# Substitutions in a minibinder against a DjlA N-terminal domain-containing protein

A tryptophan sits near the middle of a largely helical binding site, with nonpolar side chains around it and lysines and arginines nearby. It belongs to the target, a co-chaperone DjlA N-terminal domain-containing protein from Lentisphaerota, whose sequence here may represent a single domain. Every structure and binding outcome below comes from computational prediction, not measurement.

Target sequence: MELADPKVIYADILIALANADDIVDPREREMLDGIFTQMGLGEETVAKLWLTPRTLDVAEALLKDITDARFKRCLLKDCYLLAYADEDIEPGESKFIKAMQGASGLDDDVVDAIGEWVETAVAQQRKAAELFE

Starting minibinder, 92 residues: DDFLKESLRNFFGYLPRQLISLLDRFLERAESGEISKEQIEKAIEYVGELLKFFADQPSFFDDDGDDDFAPEVFFFQGKFREFVPRLRKLLR

Backbone model:
Amino acid sequence: MELADPKVIYADILIALANADDIVDPREREMLDGIFTQMGLGEETVAKLWLTPRTLDVAEALLKDITDARFKRCLLKDCYLLAYADEDIEPGESKFIKAMQGASGLDDDVVDAIGEWVETAVAQQRKAAELFE
Amino acid sequence: DDFLKESLRNFFGYLPRQLISLLDRFLERAESGEISKEQIEKAIEYVGELLKFFADQPSFFDDDGDDDFAPEVFFFQGKFREFVPRLRKLLR
């Protein structure tokens, strides 16, 4: 079996989430491209990934083959961050995230703790904007 | 190298950096006299809440109990603490 680059798998799954409702929010695109640059992914590689986004079932299979628990926790953290970037989670995003939670194989208390921390962090950012605008 | 560690480091640093930027701009306006004392008092209270929130590292991201994020948490707490005396000076 051919070894896949973990950075490419990570990016593939996040791009699939961003495309879950067939419309990619420009803010989500910008957030993800920033993440991919910090990961050290080349611009050409990122551009190819955006051209052929994965379906949900492919993203599930990719994640199920990952054994590194830290990869799974980091991926879920970025999935939540992407979903909370806007005020409301779209139905396709909600379904996708639920599938990633299951495919991760992480304990439910770990999954919940990550989600609660990310939601709280985003809420603090929103509160700061309201107080200090 | 370890993009997962960088991902967590960037995530935990992203929010506090944005908050520091907002507080810096707020402090500039407050020092120019454009901010009410009531709003300065609210800012001091909110910085206290931020210090509490960022005091707890999310240990569920740390596989081996290594204190990988302690230096960053300590740095941001220090930055937030610097705002309090500057804001209180304006209340005098």

The binder meets the target with its first two helices and the loop that follows them. Each round applies substitutions to the running best, initially this starting design, and is judged against it.

## Round 1: F11D and Q39A

Judged against the running best, the F11D and Q39A variant's predicted hold on the target is far looser. Binder Phe11, in helix 1, originally lies against target Lys77, Leu81 and Trp117, while Gln39, in helix 2, hydrogen-bonds to the backbone of target Leu131. The variant cannot be placed reliably, so its contacts are unknown. Putting a charge into a nonpolar patch is probably costly, though alanine also forfeits the hydrogen bond.

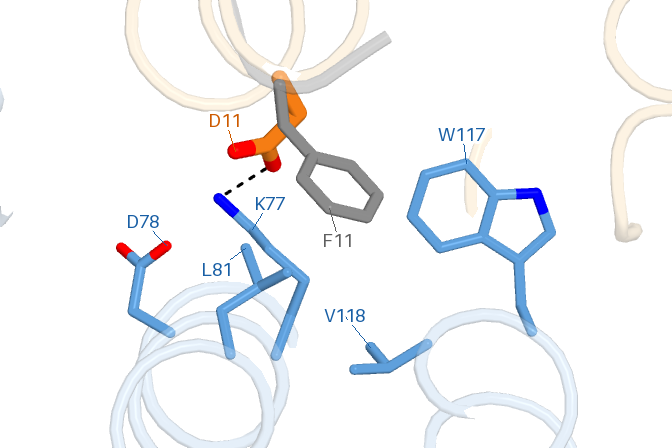
F11D near target Lys77, Leu81 and Trp117, with the old side chain gray, the new one orange and target residues blue. These views use one predicted model apiece and draw its polar contacts as dashes; only those that persist from model to model count as bonds in the text.

## Round 2: F11Q and D63S

With F11Q and D63S introduced, the binder's predicted affinity falls. Again no dependable binding mode emerges. Glutamine is uncharged but lacks the broad nonpolar face of Phe11, and serine cannot reproduce the salt bridge from the binder's loop residue Asp63 to target Arg73. Both rounds suggest that position 11 prefers a ring, although neither isolates it.

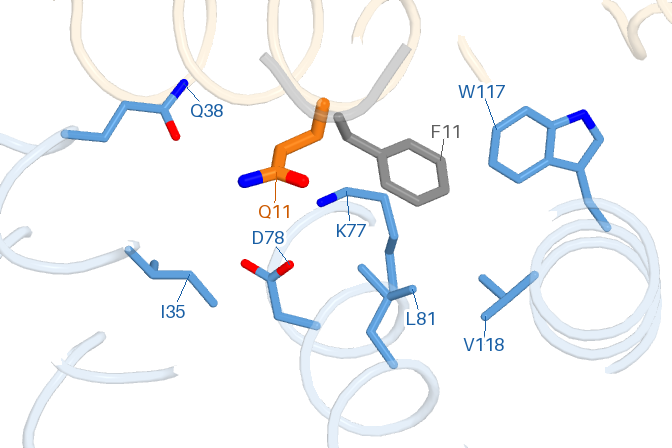
F11Q among target Lys77, Asp78, Leu81 and Trp117.

## Round 3: F3W, S7Y and Q39K

On a first reading of the prediction, F3W, S7Y and Q39K seem to help binding. In helix 1, Trp3 keeps phenylalanine's target partners: Pro6, Lys7, Tyr10, Met39 and Phe71. Where Ser7 only hydrogen-bonds to target Lys77, Tyr7 also bonds to Asp78 and lays its ring against Ile35, Gln38, Met39 and Cys74. Binder Lys39 retains the backbone bond to target Leu131 and adds packing there.

Tyrosine plausibly fills space that serine leaves empty, but the credit cannot be divided. All three substitutions enter the running best.

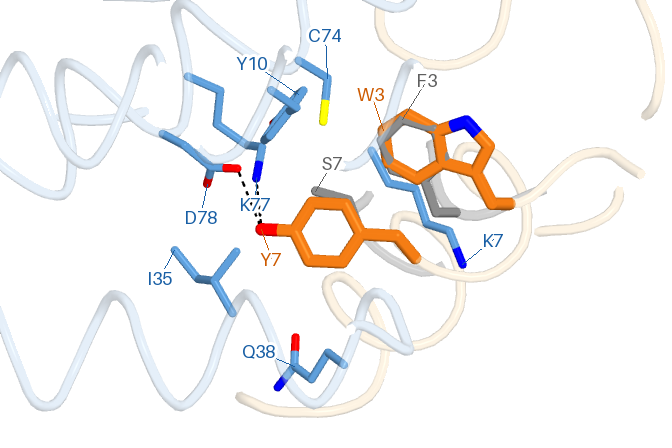
F3W and S7Y with target Lys7, Tyr10, Ile35, Gln38, Cys74, Lys77 and Asp78.

## Round 4: D2W, L23I and F61Y

Against the running best, the D2W, L23I and F61Y variant has a much looser modelled hold. Its position on the target is uncertain. Beforehand, binder Asp2 pairs with target Arg70, Leu23 touches target Phe132, and the loop's Phe61 rests on target Arg73, Lys77, Ile114 and Trp117. Losing the acid, moving a branch closer to the helix backbone or burying a hydroxyl could each contribute.

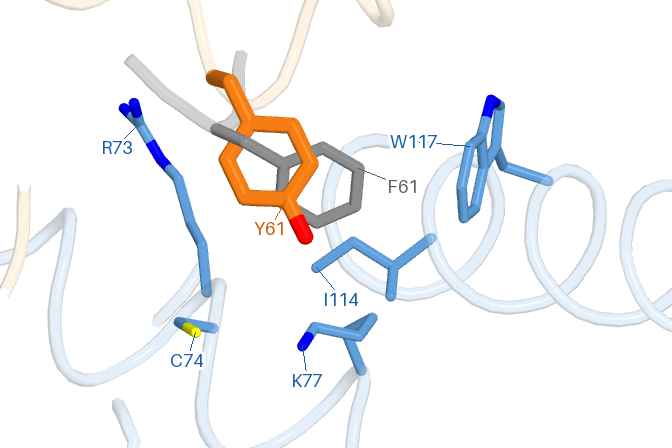
F61Y beside target Arg73, Lys77, Ile114 and Trp117.

## Round 5: Y46L and D63P

With Y46L and D63P in place, computed affinity holds steady. In helix 2, Leu46 gives up tyrosine's hydrogen bonds and packing with target Gln124 but still meets Lys127, Ala128, Leu131 and Phe132. Binder Pro63 merely grazes target Arg70 and Arg73, with no salt bridge. These polar contacts appear dispensable here, perhaps offset by new packing from binder Leu22 and Lys42. The running best is unchanged.

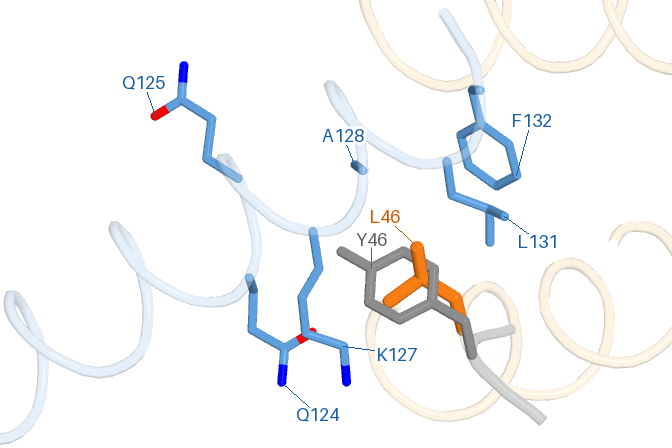
Y46L against target Gln124, Lys127, Ala128, Leu131 and Phe132.

## Round 6: L19Y and Y46F

In the prediction, L19Y and Y46F seem to help binding greatly. Leu19, in helix 1, scarcely reaches target Ala128, whereas Tyr19 lies along Gln124, Gln125 and Ala128 and hydrogen-bonds to the Gln125 backbone. Binder Phe46 loses the hydrogen bonds to target Gln124 but preserves all of tyrosine's packing.

Alanine's small side chain probably leaves room for rings to approach this target helix, and position 46 again appears not to need a hydroxyl. The pair, whose effects are not separated, is carried forward.

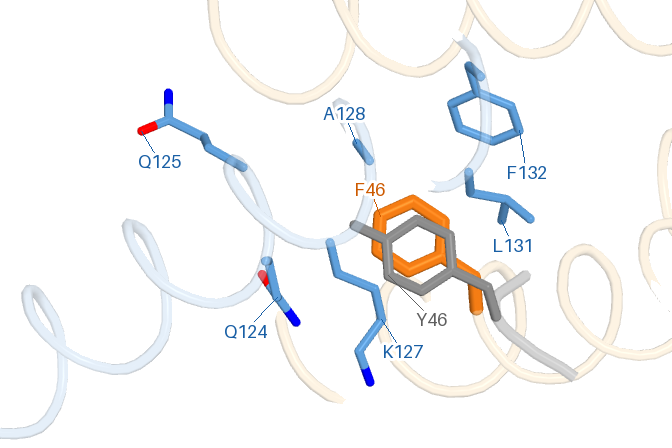
Y46F with target Gln124, Gln125, Lys127, Ala128, Leu131 and Phe132.

## Round 7: L4Y and Y14L

Compared with the running best, the L4Y and Y14L variant's expected grip is looser. Leu4, in helix 1, nestles against target Arg70, Phe71 and Cys74. Tyr4 keeps Arg70 and hydrogen-bonds to Asp68 but leaves the other two, suggesting that it fits this nonpolar recess poorly. Neighbouring binder Trp3 also loses target Pro6. Position 14 only brushes target Gln38 with either side chain.

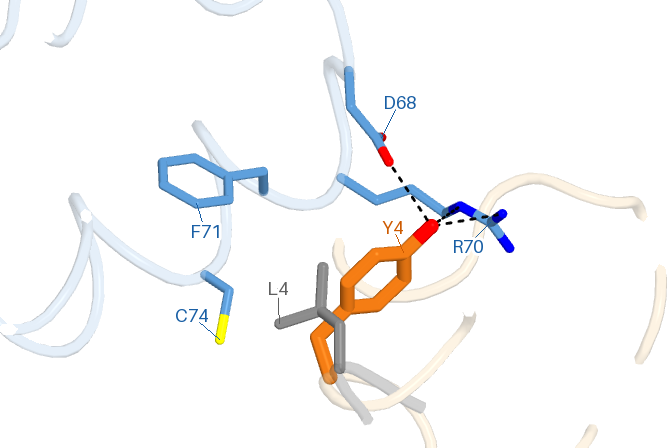
L4Y near target Asp68, Arg70, Phe71 and Cys74.

## Round 8: F54Y and F60P

Once F54Y and F60P are introduced, predicted affinity drops. In the binder's loop, Pro60 still touches target Ala113, Ile114 and Trp117 but lacks Phe60's backbone hydrogen bond to Arg73, and binder Pro58 loses Trp117. Proline's smaller surface and constrained backbone may unsettle the loop. Position 54, in helix 2, goes from no stable contact to skimming target Trp117, Ala121 and Gln124.

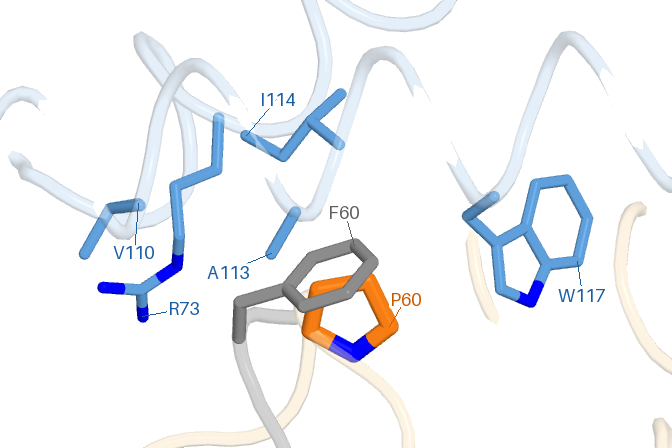
F60P beside target Arg73, Ala113, Ile114 and Trp117.

## Round 9: L8Q, F11W and F54Y

As modelled, L8Q, F11W and F54Y seem to hurt binding. Gln8, in helix 1, keeps leucine's contact with target Cys74 but trades packing on Arg70 for a hydrogen bond to Lys77. Such a bond may gain little, since water offers the same. Binder Trp11 reaches the same partners as phenylalanine, and Tyr54 remains marginal.

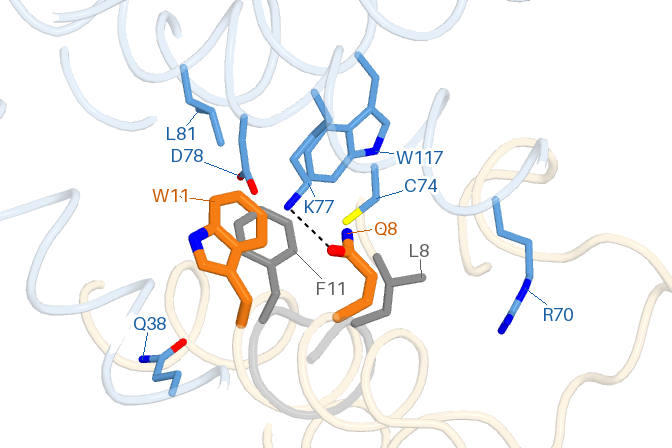
F11W and L8Q with target Arg70, Cys74, Lys77, Leu81 and Trp117.

## Round 10: F11W and F60P

Judged against the running best, the F11W and F60P variant's computed hold is weaker. Binder Trp11 keeps the usual partners. Pro60 retains the backbone bond to target Arg73 this time, but both it and Pro58 lose target Trp117. The two Pro60 variants thus share reduced loop coverage of that tryptophan, a likelier explanation than the hydrogen bond.

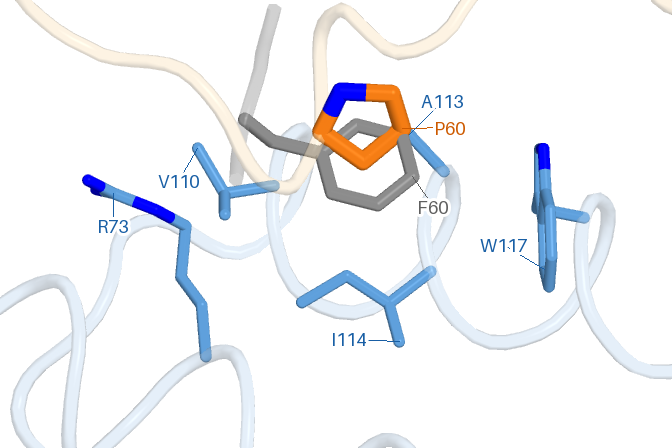
F60P with target Arg73, Val110, Ala113, Ile114 and Trp117.

## Round 11: Y14S and F75Y

With Y14S and F75Y introduced, modelled affinity stays about level. Binder Ser14 loses only a glancing contact with target Gln38, and position 75, in helix 3, has no lasting target contact before or after. Both positions appear peripheral, and neither substitution is kept.

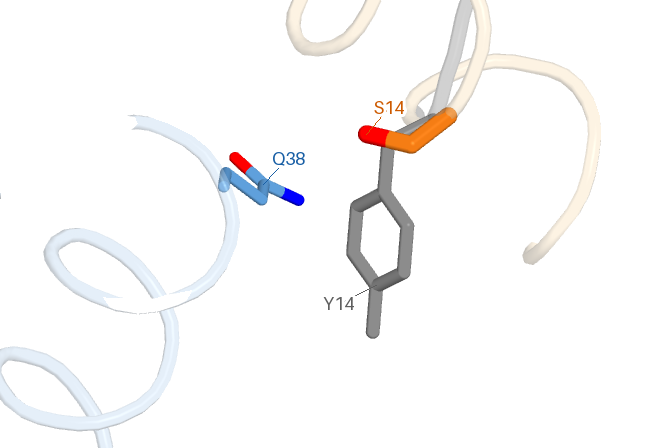
Y14S near target Gln38.

## Round 12: F11W, F54Y and Q77R

The prediction suggests that F11W, F54Y and Q77R impair binding. Binder Trp11 still meets target Lys77, Leu81 and Trp117, and Tyr54 now rests on Trp117 too. Binder position 77, in helix 3, makes no sustained contact as glutamine or arginine. The contacts do not explain the decline.

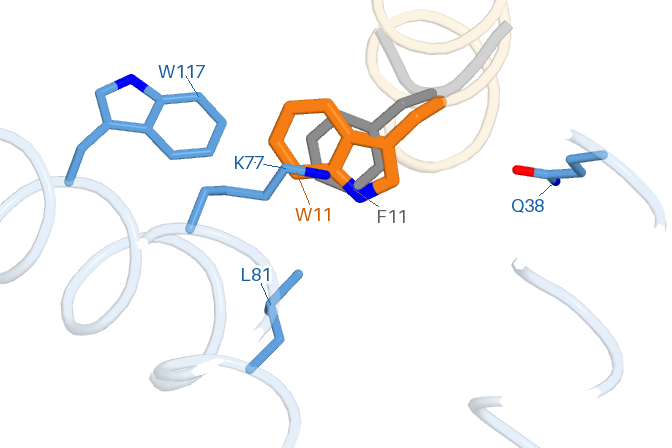
F11W among target Gln38, Lys77, Leu81 and Trp117.

## Round 13: F11W and D63P

Relative to the running best, the F11W and D63P variant is predicted to hold more loosely. Binder Trp11 gains no new partners. Pro63 replaces the salt bridge to target Arg73 with simple packing, while also removing a like charge near target Asp68. Binder Pro58 loses target Trp117 and Tyr19 loses Gln124. Since D63P is tolerated in round 5, the missing salt bridge is an incomplete explanation.

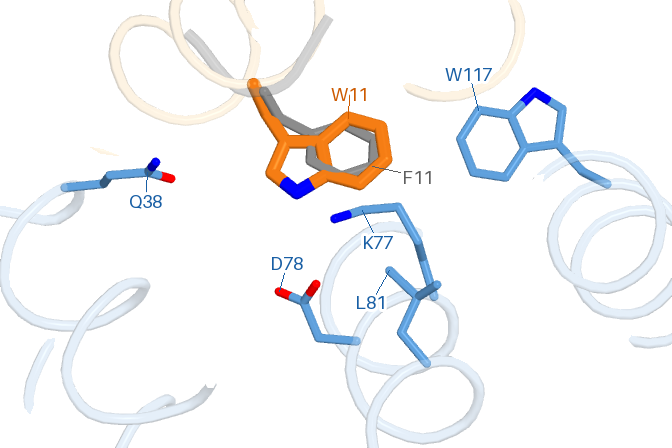
F11W with target Lys77, Asp78, Leu81 and Trp117.

## Round 14: Y7W and D62E

With Y7W and D62E introduced, expected affinity declines. Binder Trp7 keeps the hydrogen bond to target Asp78 and touches Ile35 and Gln38, but no longer packs against Met39, Cys74 or Asp78. The wider ring probably seats less fully than tyrosine. In the loop, Glu62 turns a faint contact with target Arg73 into a backbone hydrogen bond.

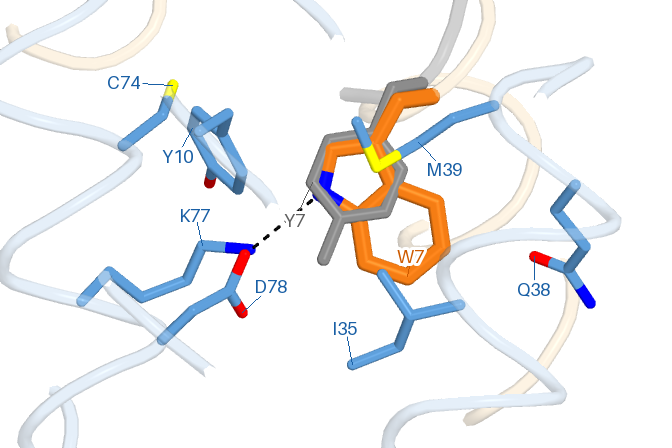
Y7W among target Ile35, Gln38, Met39, Cys74 and Asp78.

## Round 15: D2Y and E49W

In the model, D2Y and E49W seem to hurt binding severely. Binder Tyr2 loses the salt bridge to target Arg70, although Asp62 and Asp64 now pair with that arginine. In helix 2, Trp49 exchanges glutamate's salt bridge to target Lys127 for packing on Thr120 and Gln124. Binder Tyr19 also loses target Gln124 and Gln125. The rings apparently fail to replace the acids and may disturb nearby packing.

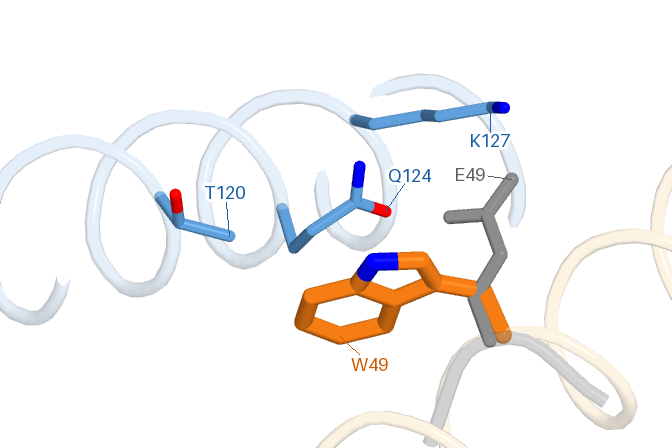
E49W beside target Thr120, Gln124 and Lys127.

## Round 16: K5A, F11W and F54Y

Set against the running best, the K5A, F11W and F54Y variant's predicted hold is neither firmer nor looser. Binder position 5 hardly reaches target Arg70 either way, Trp11 keeps its partners, and Tyr54 contacts target Trp117 while Phe12 loses it. Removing a positive charge near Arg70 might explain the difference from round 12, but Q77R is also absent. The running best stands.

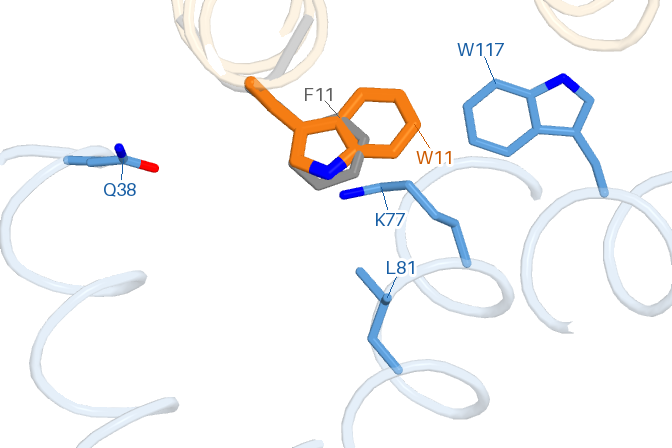
F11W near target Gln38, Lys77, Leu81 and Trp117.

## Round 17: K5Y, L22K and F53Y

With K5Y, L22K and F53Y present, computed affinity falls. Binder Tyr5 stays at the fringe, and Lys22 still touches target Phe132 but brings a charge to a nonpolar contact. In helix 2, Tyr53 adds a hydrogen bond to target Trp117 and keeps Thr120 and Gln124, yet loses Ala121. Either polar addition may cost more than it returns.

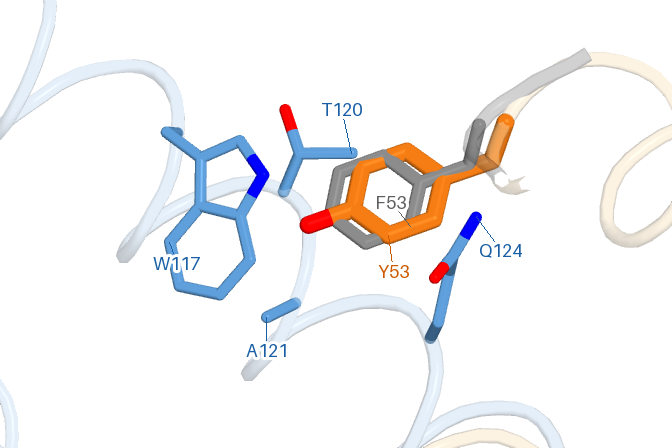
F53Y against target Trp117, Thr120, Ala121 and Gln124.

## Round 18: F26Y, E49N and D63W

By prediction, F26Y, E49N and D63W appear to hinder binding. Tyr26, in helix 1, preserves the contact with target Phe132. Binder Asn49 loses the salt bridge to target Lys127 and only brushes Gln124, while Trp63 leaves target Arg73 to lie against Arg70. The lost charge pairing is a plausible cause, particularly at position 49, where even a modestly sized neutral residue cannot supply it.

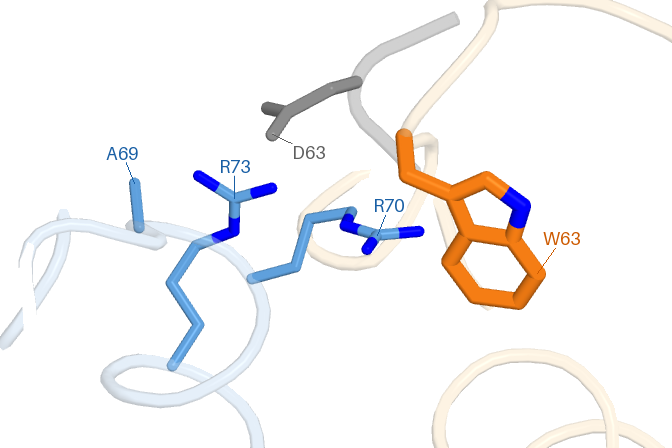
D63W near target Ala69, Arg70 and Arg73.

## Round 19: F26I and E49Y

Judged against the running best, the F26I and E49Y variant's modelled hold is far looser. Binder Ile26 shifts from target Phe132 to Leu131, and Leu23 loses Phe132 as well. Binder Tyr49 rests on target Gln124 without the Lys127 salt bridge. Uncovering an aromatic side chain and abandoning a charge pair probably compound each other.

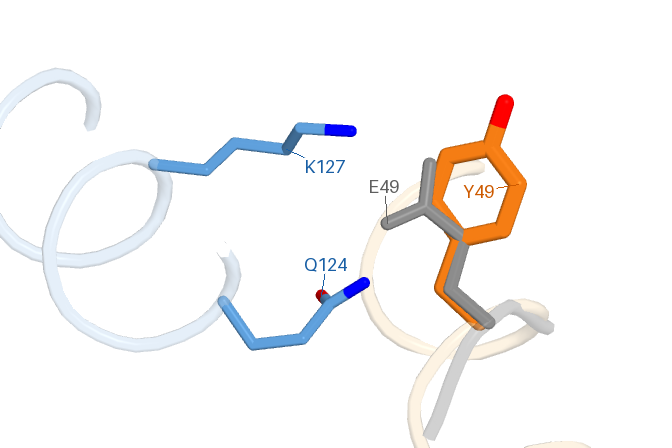
E49Y beside target Gln124 and Lys127.

## The resulting design

The best design overall comes from round 6 and carries F3W, S7Y, L19Y, Q39K and Y46F. It is predicted to bind far better than the start, with a confidently modelled interface.

Final sequence: DDWLKEYLRNFFGYLPRQYISLLDRFLERAESGEISKEKIEKAIEFVGELLKFFADQPSFFDDDGDDDFAPEVFFFQGKFREFVPRLRKLLR

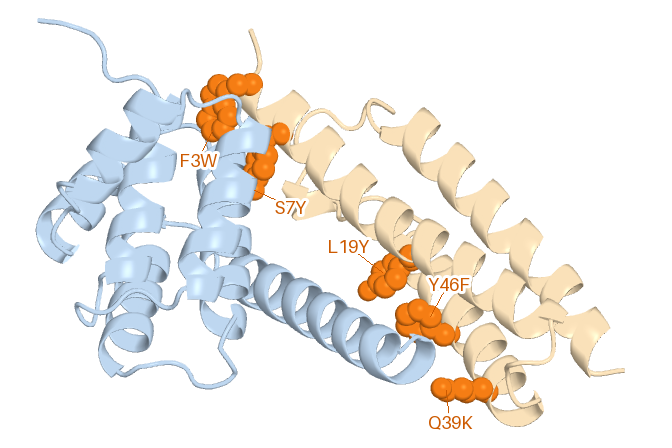
The final complex, with the target pale blue, the binder pale orange and side chains that differ from the start as orange spheres.

## What the target wants from a binder

The predictions favor a nonpolar, aromatic-rich face, though every inference rests on substitutions made in combination. Around target Trp117, they favor binder Phe11, Phe53 and Phe60, supported by Phe12, Leu15, Pro58 and Phe61. Near target Phe71 and Cys74, they favor a ring at binder position 3 and leucines at 4 and 8. Tyrosines suit binder positions 7 and 19, where they combine packing with hydrogen bonds to target Asp78 and the Gln125 backbone. Target Phe132 is best covered by binder Leu22, Leu23, Phe26 and a nonpolar residue at 46, phenylalanine in the best design.

At the edges, the predictions favor acids at binder positions 2 and 49, facing target Arg70 and Lys127, since every variant lacking either fares worse. Binder Asp63 seems more negotiable, and positions 14 and 75 appear tolerant. The predictions disfavor polar residues at binder position 11, proline at 60, and trading nonpolar packing for an extra hydrogen bond. Bulk alone offers little, as variants with tryptophan at 7 or 11 never improve on the running best.